The target was the putative N-acetyltransferase YjaB from Gammaproteobacteria.

Target sequence: MTLNLALALRAETQMIRVMREQDLDSAVAIWLTASIKAHSFVAEEFWQSQQQNMRDVYLPHSESWVYEDNGHILGFISYYEGSIPAIFVDPQSQSNGIGTQLLDTVKNQYEQLTLTVYAENEKTHQFYLRHGFSDVGKCICEHTGQKQLEMRWIRA

Starting minibinder: MDSFRFFSKEELFRVLSREFKEEVRELKKQGNEEKIPEVKRFYAGLFRLNLIGYKEKDGKVIFKNPEDIERFLERLVRQ

The predicted pose of the binder on its target:
């Protein structure tokens, strides 16, 4: 396989696109698995109880993009009224730059973004700090009772 | 990679009401009013899941029970 063919095949298999209705089940599965793994301080049953809301309320009412590789959804990001309410990468695909590519997709379209991250989720908080977000506040999640950090990114 | 923000009840009320109204309006425009009961049933489920106990800031909408939701959605159908 020549270098040029290998580069073309890589480009064709790495794709961020707008989320479609057929992606919802896969996106919810990624969201559930990643949320349980990252949030041991919240009962697993809570995340399970929110699957219908994720599928039928949150994802349909956000602007969302997926990272697709060879027909499989490996991650997604959502945008809603100036904020990022959701960004998730399949745990088996983490550390491959997918989260950065998803985040850049939204950053390229807006001048300012806000989000929250649970204070106990130090790994994700550090990810946002590395990507130009700054801490701007604190709040309590009304659904879980857990402390969250409010963060903001502004285009330089 | 997991950042998740739940909508407040006010956000849910606003989003779900707007989407329901628009879907009903589109069905009427297409002459497909026979499908409205199914759409109403779907949204009633979402309202019950998220908005029982909701009280709008101006006090015009209060959802104490599923019947309040049904009356609200029927009012939106008639608009």
């Amino acid at each position: 396989m020549t270098l040029n063919l290998a580069l073309a095949l890589r480009a064709e298999t790495q794709m961020i696109r707008v989320m479609r209705e057929q992606d919802l089940d896969s996106a919810v599965a990624i969201w559930l698995t990643a949320s349980i793994k990252a949030h041991s301080f919240v009962a697993e049953e809570f995340w399970q109880s929110q699957q219908q809301n994720m599928r039928d309320v949150y994802l349909p009412h956000s602007e969302s993009w997926v990272y697709e590789d060879n027909g499989h959804i490996l991650g997604f990001i959502s945008y809603y009224e100036g904020s990022i309410p959701a960004i998730f990468v399949d745990p088996q695909s983490q550390s491959n730059g997918i989260g950065t590519q998803l985040l850049d997709t939204v950053k390229n379209q807006y001048e300012q973004l806000t989000l929250t991250v649970y204070a106990e989720n130090e790994k994700t908080h550090q990810f946002y700090l590395r990507h130009g977000f700054s801490d701007v506040g604190k709040c309590i999640c009304e659904h879980t009772g857990q402390k969250q950090l409010e963060m903001r990114w502004i285009r330089a | 990679m997991d950042s998740f923000r739940f909508f407040s009840k006010e956000e849910l009320f606003r989003v779900l009401s707007r989407e329901f109204k628009e879907e009903v309006r589109e069905l009427k425009k297409q002459g497909n009013e026979e499908k409205i009961p199914e759409v109403k049933r779907f949204y009633a489920g979402l309202f019950r899941l998220n908005l029982i106990g909701y009280k709008e800031k101006d006090g015009k909408v209060i959802f104490k029970n599923p019947e309040d939701i049904e009356r609200f959605l029927e009012r939106l159908v008639r608009q």

All structures and outcomes here were computed, and none was measured in an experiment.

The first step made three replacements in the binder: Phe6Tyr, Arg14Lys and Leu16Val. Phe6 had lain against the target's Phe46, Trp47, Gln50, Tyr58, Cys141 and His143. Arg14 had formed a hydrogen bond with the target's Tyr80 and a salt bridge with its Glu81, while Leu16 had touched its Val57. For this binder, the combination was predicted to hinder binding. No reliable pose emerged to show which change was responsible, and the starting sequence remained the working design.

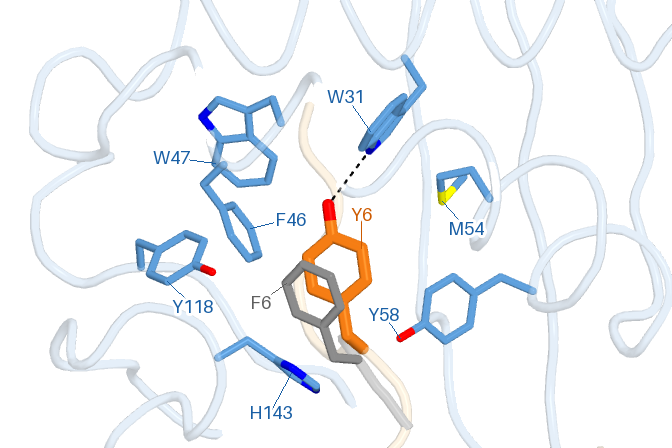
Phe6Tyr near the target's Phe46, Trp47, Tyr58 and His143, with the old side chain in gray, the new one in orange and target residues in blue. The close-ups each come from a single predicted structure, whose polar contacts are dashed; some don't hold up in repeat predictions, and the text doesn't count them.

Next came Ser3Met and Lys9His. Ser3, in the binder's N-terminal loop, had paired backbones with the target's Ile87 and hydrogen-bonded to its Tyr128 and Thr116 backbone. Lys9 had only grazed the target's Glu142. Relative to the working design, the pair seemed to leave modelled complex formation unaffected, and it was not kept. Met3 gave up the hydrogen bonds but spread across the target's Ile84, Pro85, Ala86, Leu115, Thr116 and Tyr128, and His9 hydrogen-bonded to Glu142. These gains may have offset the losses, which included the binder's Arg14 salt bridge.

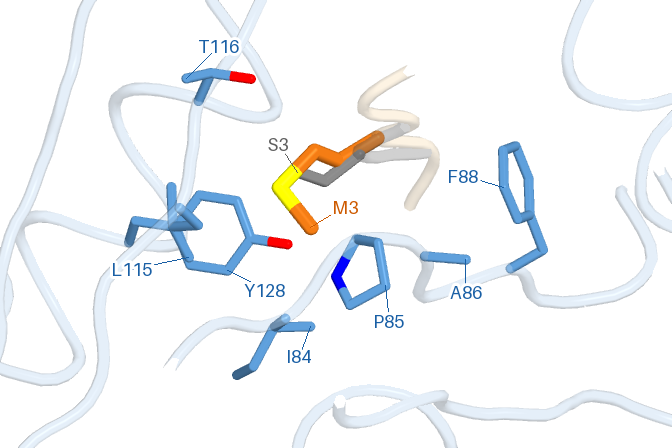
Ser3Met among the target's Ile84, Pro85, Leu115 and Tyr128.

Asp2Phe was then combined with Phe6Leu, at the broadly packed position from the first step. Asp2 had touched the target's Ala38 and Phe88, paired backbones with Ile87, and hydrogen-bonded to Asn121 and Thr124. The prediction came out level with the working design, which stayed as it was. Phe2 rested on the target's Ala34, Ala38 and Phe88, with a backbone hydrogen bond to Thr124, while Leu6 kept only Phe46, Tyr58 and His143. Apparently neither original side chain was indispensable.

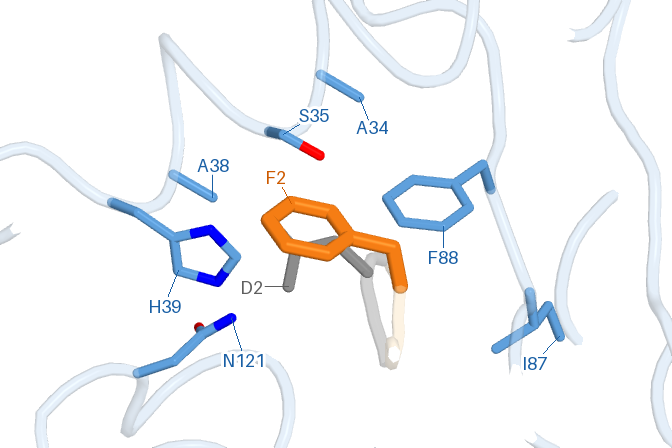
Asp2Phe beside the target's Ala34, Ala38, Phe88 and Asn121.

The following step changed the binder's helices through Val15Ile, Phe42Tyr and Leu49Asn. Val15 had sat against the target's His61 and Tyr80, Phe42 against its Asp56, and Leu49 against its Gln52. The variant was predicted to bind about as tightly as the working design and was set aside. Ile15 kept both partners, whereas Tyr42 and Asn49 only brushed theirs. Those two contacts may have mattered little, although new ones from the binder's Met1, Arg5 and Phe7 could have compensated.

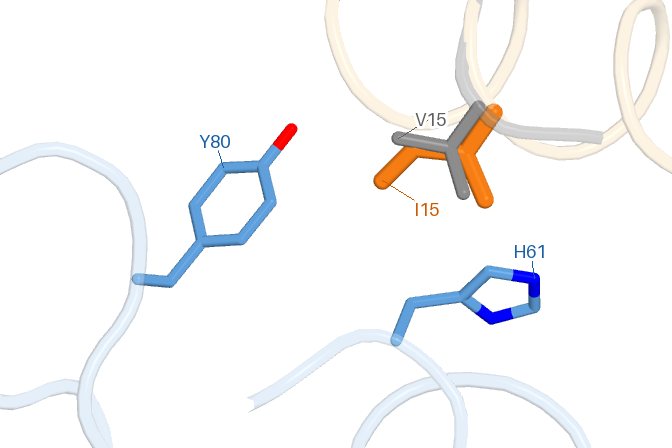
Val15Ile next to the target's His61 and Tyr80.

Ser3Pro and Phe7Asn both fell in the N-terminal loop. Ser3 had made the backbone pairing with the target's Ile87, and Phe7 had lain against the target's Tyr58 and Tyr80, with a backbone hydrogen bond to Tyr58. Together they were predicted to hinder binding severely, and both were dropped. The complex could not be modelled with confidence, but either replacement was a plausible cause. Proline has no backbone NH to donate and restricts the chain's shape, while asparagine offers two tyrosines little nonpolar surface.

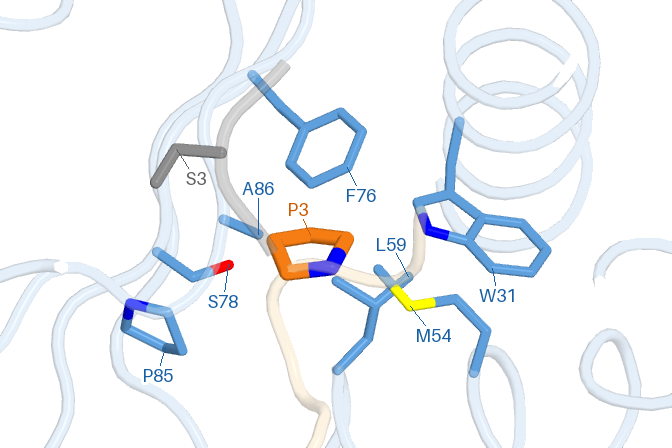
Ser3Pro, laid onto the earlier design's pose, with the target's Trp31, Met54, Pro85 and Ala86.

Asp2Asn was tested alone, removing the charge from a residue that had hydrogen-bonded to the target's Asn121 and Thr124. Compared with the working design, modelled complex formation seemed unaffected, so aspartate stayed. Asn2 touched the target's Ala34 and Phe88 and reached Asn121 and Thr124 through its backbone. Like the earlier phenylalanine, it suggested that this position did not need a negative charge.

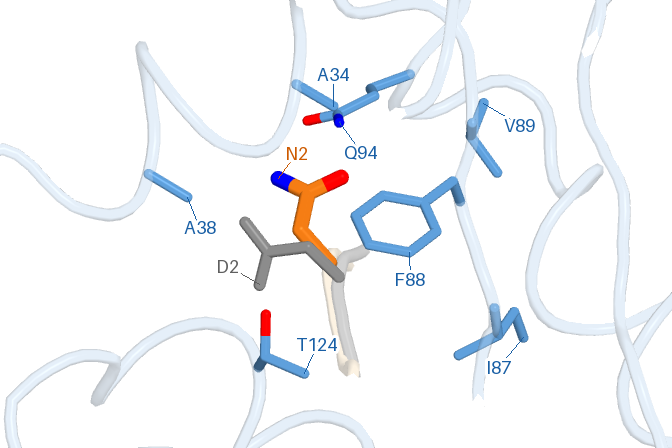
Asp2Asn near the target's Ala34, Phe88 and Thr124.

Another step joined Phe4Gln, Phe6Leu and Leu16Pro. Phe4 had nestled among the target's Trp31, Met54, Tyr58 and Phe88, with Phe6 nearby on Phe46, Trp47 and Tyr58, and Leu16 on Val57. The prediction was worse than for the working design, and the set was discarded. There was no trustworthy pose to inspect. Since Leu6 had been tolerated before, suspicion fell on the polar glutamine in a hydrophobic pocket and on the proline, which could have disrupted the binder's first helix.

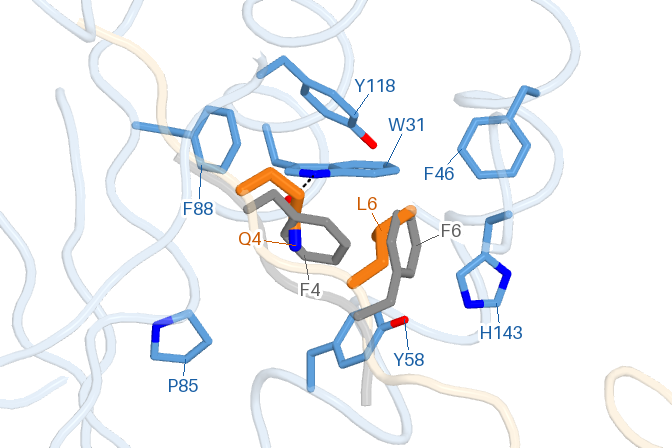
Phe4Gln and Phe6Leu with the target's Trp31, Phe46, Tyr58 and Phe88.

Phe7Ile and Leu49Val replaced the binder residues that had rested on the target's Tyr58 and Tyr80 and on its Gln52, respectively. This variant was predicted to bind far less tightly than the working design and was not kept. It too lacked a dependable pose. Position 49 had already accepted asparagine, so the likelier cause was the loss of the flat ring at position 7, though the step did not isolate it.

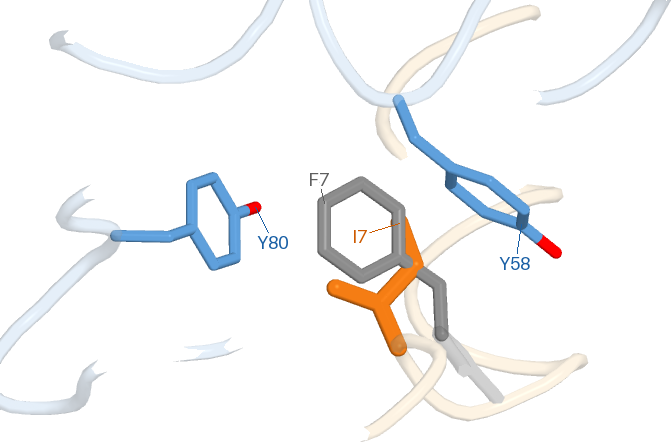
Phe7Ile by the target's Tyr58 and Tyr80.

Met1Arg changed the binder's first residue, which had packed against the target's Val89 and Phe127. For this binder, the replacement was predicted to hinder binding, and methionine was retained. The model gave no convincing placement for the variant. A charged side chain was probably a poor substitute on that nonpolar patch.

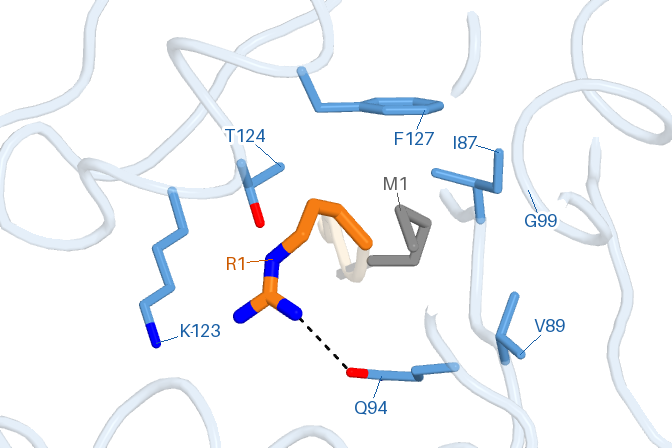
Met1Arg near the target's Ile87, Val89 and Phe127.

Ser3Thr was paired with Glu19Ser. Ser3 had hydrogen-bonded to the target's Ile87, Thr116 and Tyr128, and Glu19, in the first helix, had leaned on the target's His61. Relative to the working design, the pair seemed to favor complex formation in the model, and this variant became the new working design. Thr3 preserved the Ile87 backbone pairing and the Tyr128 hydrogen bond, though not the bond to Thr116. Ser19 added a hydrogen bond to His61, and the binder's Met1 and Arg5 gained bonds to the target's Gln94 and Ser83. Small hydroxyl side chains appeared to suit both sites, but the credit could not be divided.

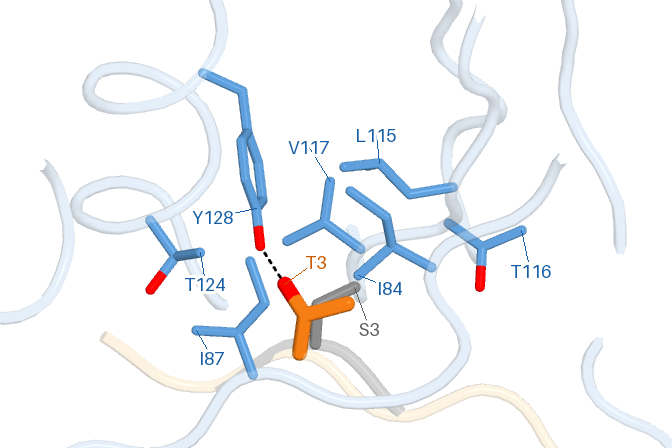
Ser3Thr beside the target's Ile87, Thr116 and Tyr128.

On that background came Phe4Trp, Phe6Lys and Leu16Gln. Both phenylalanines had packed into the largely aromatic surface around the target's Tyr58, and Leu16 had touched its Val57. The computed result was worse than for the working design, so none was carried forward. Trp4 added the target's Phe46 and Trp47 to its partners and Gln16 still reached Val57, but Lys6 kept only His143. Bringing a charge and a polar amide to nonpolar surfaces may have outweighed anything the larger ring offered.

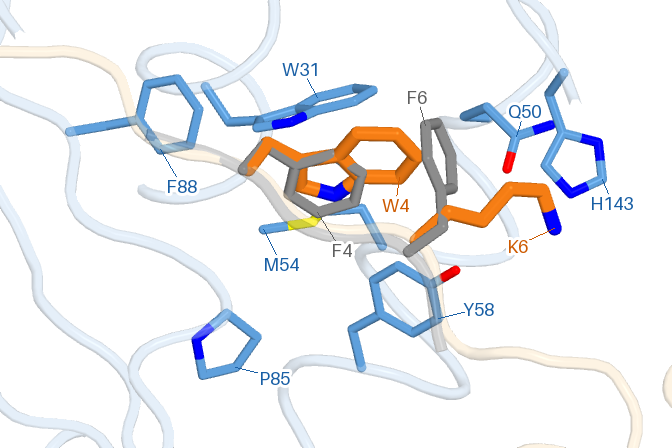
Phe4Trp and Phe6Lys with the target's Trp31, Tyr58, Phe88 and His143.

Phe7Tyr added a single hydroxyl to the ring that lay against the target's Tyr58, Tyr80 and Pro85. The variant was predicted to bind less tightly than the working design, and Phe7 stayed. Tyr7 made the same contacts, so they did not explain the decline. One possibility was that the hydroxyl was partly buried without a hydrogen-bonding partner.

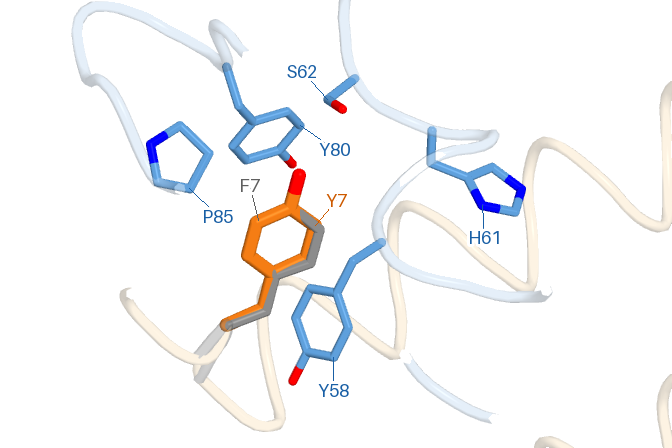
Phe7Tyr among the target's Tyr58, Tyr80 and Pro85.

Leu12Val shortened a side chain in the binder's first helix that had made only glancing contact with the target's Val57. For this binder, the replacement was predicted to help binding, and it joined the working design. Despite being smaller, Val12 packed properly against Val57. The binder's Phe4 also gained a backbone hydrogen bond to the target's Gln148, and Phe6 regained contact with Trp47. The compact side chain may have let the helix and loop settle more snugly.

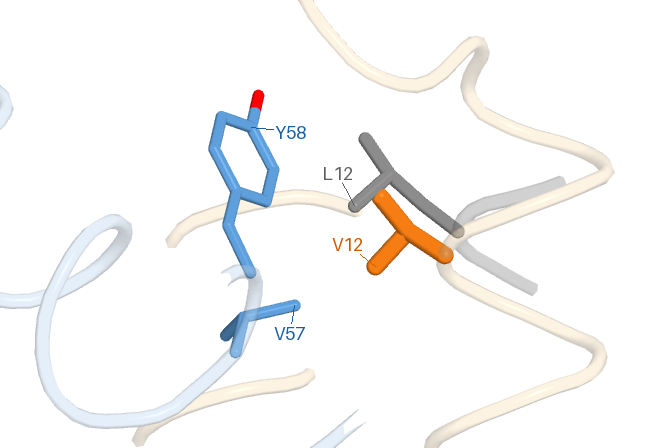
Leu12Val next to the target's Val57 and Tyr58.

Glu11Tyr altered the neighboring binder residue, which had rested on the target's Tyr80. Modelled complex formation seemed strongly disfavored relative to the working design, and the replacement was rejected. Tyr11 still touched Tyr80 and even hydrogen-bonded to the backbone of the target's His61. However, the binder's Val15 lost its hold on Tyr80, and the contacts just gained by Phe4 and Phe6 disappeared. The bulky ring may have displaced better interactions than it made.

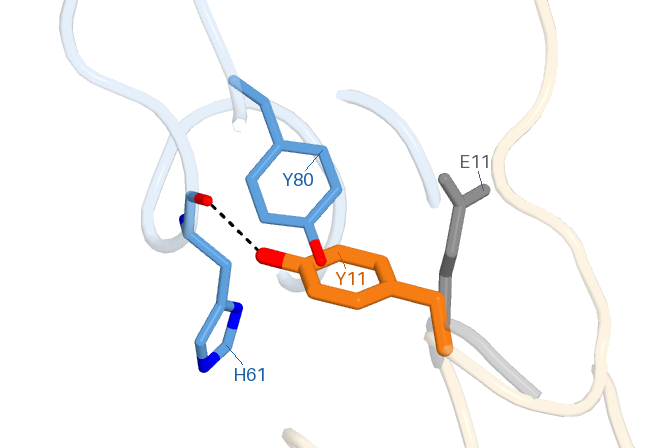
Glu11Tyr by the target's His61 and Tyr80.

Phe6Pro, Phe13Tyr and Lys57Glu were introduced together. Phe6 had spanned the target's Phe46, Trp47, Gln50, Tyr58, Cys141 and His143, whereas the binder's Phe13 and Lys57 had no steady contact with the target. The prediction improved on the working design, and all three were carried forward. Pro6 touched only Tyr58 and His143, the binder's Phe4 picked up Phe46, and Tyr13 and Glu57 stayed clear of the target. The contacts alone did not account for the gain. Proline may have stiffened the loop in a useful shape, but the other two replacements could also have contributed.

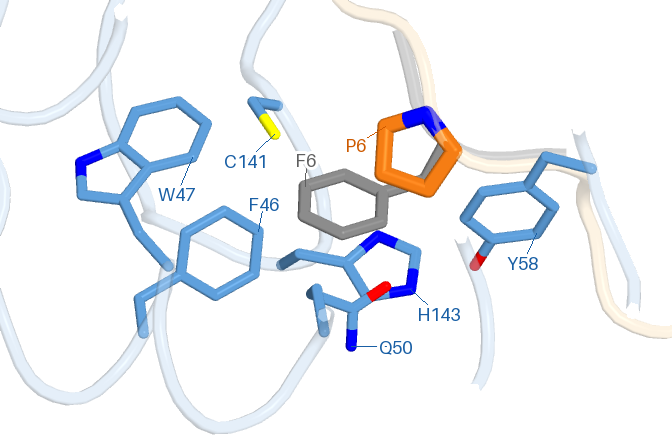
Phe6Pro near the target's Phe46, Trp47, Tyr58 and His143.

The next step comprised Phe4Ile, Pro6Ile and Arg14His. Phe4 by then touched the target's Trp31, Phe46, Trp47, Met54, Tyr58 and Phe88. Pro6 sat on its Tyr58 and His143, and Arg14 bonded to its Tyr80 and Glu81. The variant was predicted to bind far less tightly than the working design and was dropped. Ile4 reached only the two tryptophans, Ile6 added Phe46, and His14 made no lasting contact. An underfilled pocket at position 4 was a likely cause, perhaps compounded by the loss of the proline and the salt bridge.

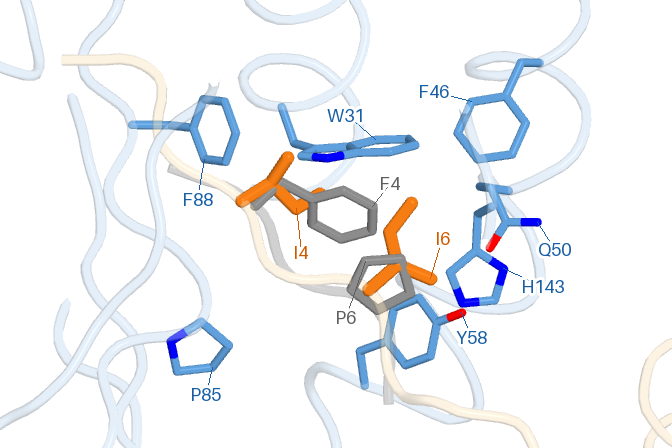
Phe4Ile and Pro6Ile with the target's Trp31, Phe46, Tyr58 and Phe88.

Thr3Tyr enlarged the binder residue that paired with the target's Ile87 and hydrogen-bonded to its Tyr128. This replacement was predicted to hinder binding greatly, and threonine remained. Tyr3 kept the backbone pairing, bonded to the target's Thr116 and packed on Ile84, Pro85, Leu115 and Val117, but it lost Tyr128. Flexible methionine had been tolerated here while still touching Tyr128, so the rigid ring may simply have fitted poorly.

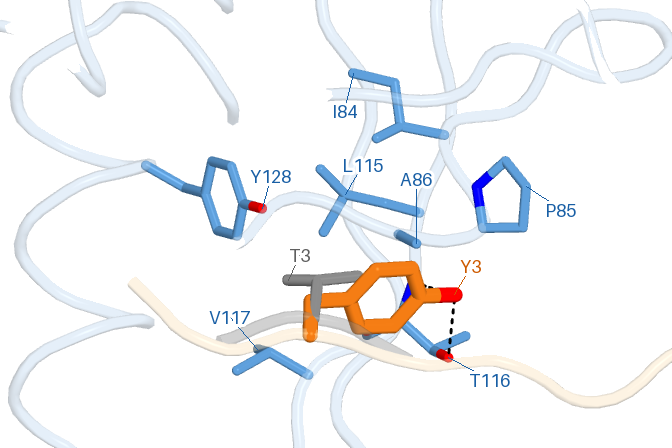
Thr3Tyr among the target's Ile84, Leu115, Thr116 and Tyr128.

Asn50His changed a residue in the binder's second helix that had hydrogen-bonded to the target's Asn53. Relative to the working design, it seemed to disfavor modelled complex formation sharply and was not adopted. No credible pose was obtained. The larger imidazole may have been unable to reproduce the amide's hydrogen bond in the space available.

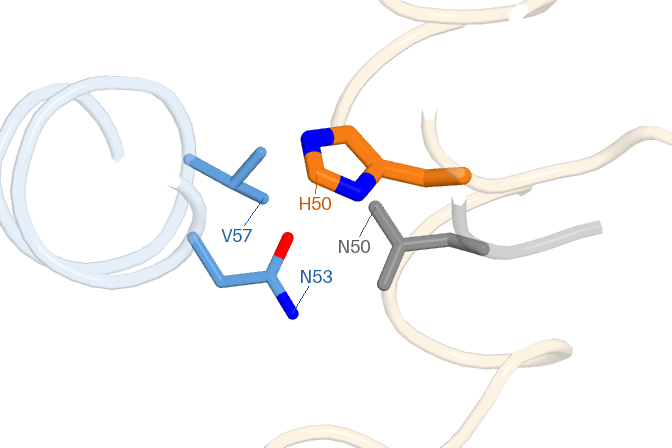
Asn50His near the target's Asn53 and Val57.

Lys9Pro came with Leu49Met. The binder's Lys9 had no steady partner on the target, and Leu49 had touched the target's Gln52. The prediction was equivalent to that for the working design, which was left unchanged. Pro9 stayed out of contact, and Met49 reached both Gln52 and Asn53, while the binder's Ser19 and Leu46 each lost some packing. Both replaced positions appeared fairly permissive.

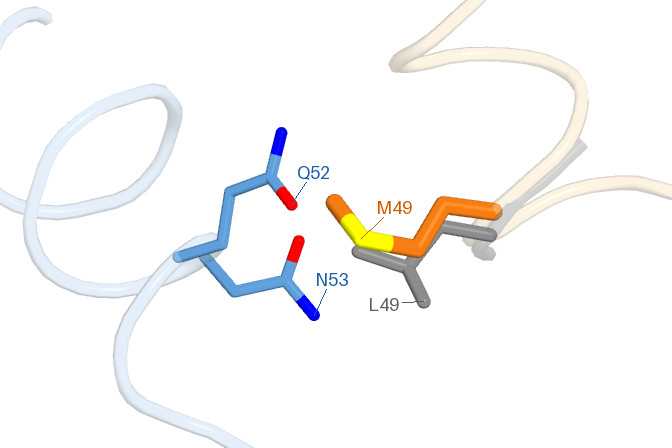
Leu49Met beside the target's Gln52 and Asn53.

The best design overall therefore carried Ser3Thr, Phe6Pro, Leu12Val, Phe13Tyr, Glu19Ser and Lys57Glu. It was predicted to bind far better than the starting minibinder, with a confidently modelled interface.

Final sequence: MDTFRPFSKEEVYRVLSRSFKEEVRELKKQGNEEKIPEVKRFYAGLFRLNLIGYKEEDGKVIFKNPEDIERFLERLVRQ

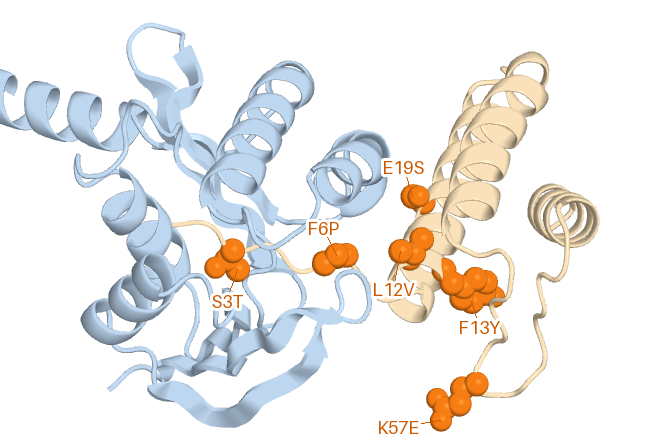
The whole final complex, with the target in pale blue, the binder in pale orange and the side chains that differ from the start as orange spheres.

For this target, the predictions favored a binder anchored by its N-terminal loop, with the backbones of residues 3 and 5 paired to the target's Ile87 and Pro85. The preferred side chains were methionine at position 1 against the target's Phe127, a small hydroxyl at 3 for its Tyr128, and phenylalanine at 4 in the pocket around its Trp31 and Phe88. Position 7 did best with phenylalanine against the target's Tyr58 and Tyr80. Position 6 did not need an aromatic ring and ended as proline, while positions 2, 9 and 49 allowed some variety.

In the helices, the predictions favored valine at 12 and leucine at 16 against the target's Val57, a branched nonpolar residue at 15 and serine at 19 by its His61, arginine at 14 near its Glu81, and asparagine at 50 for its Asn53. Several of these preferences, including those at 4, 6, 14, 16 and 19, rested only on combined replacements. The clearest things to avoid, each tested alone, were arginine at 1, tyrosine at 3, 7 or 11, and histidine at 50. In these models, a larger side chain with more contacts was no guarantee of a better fit.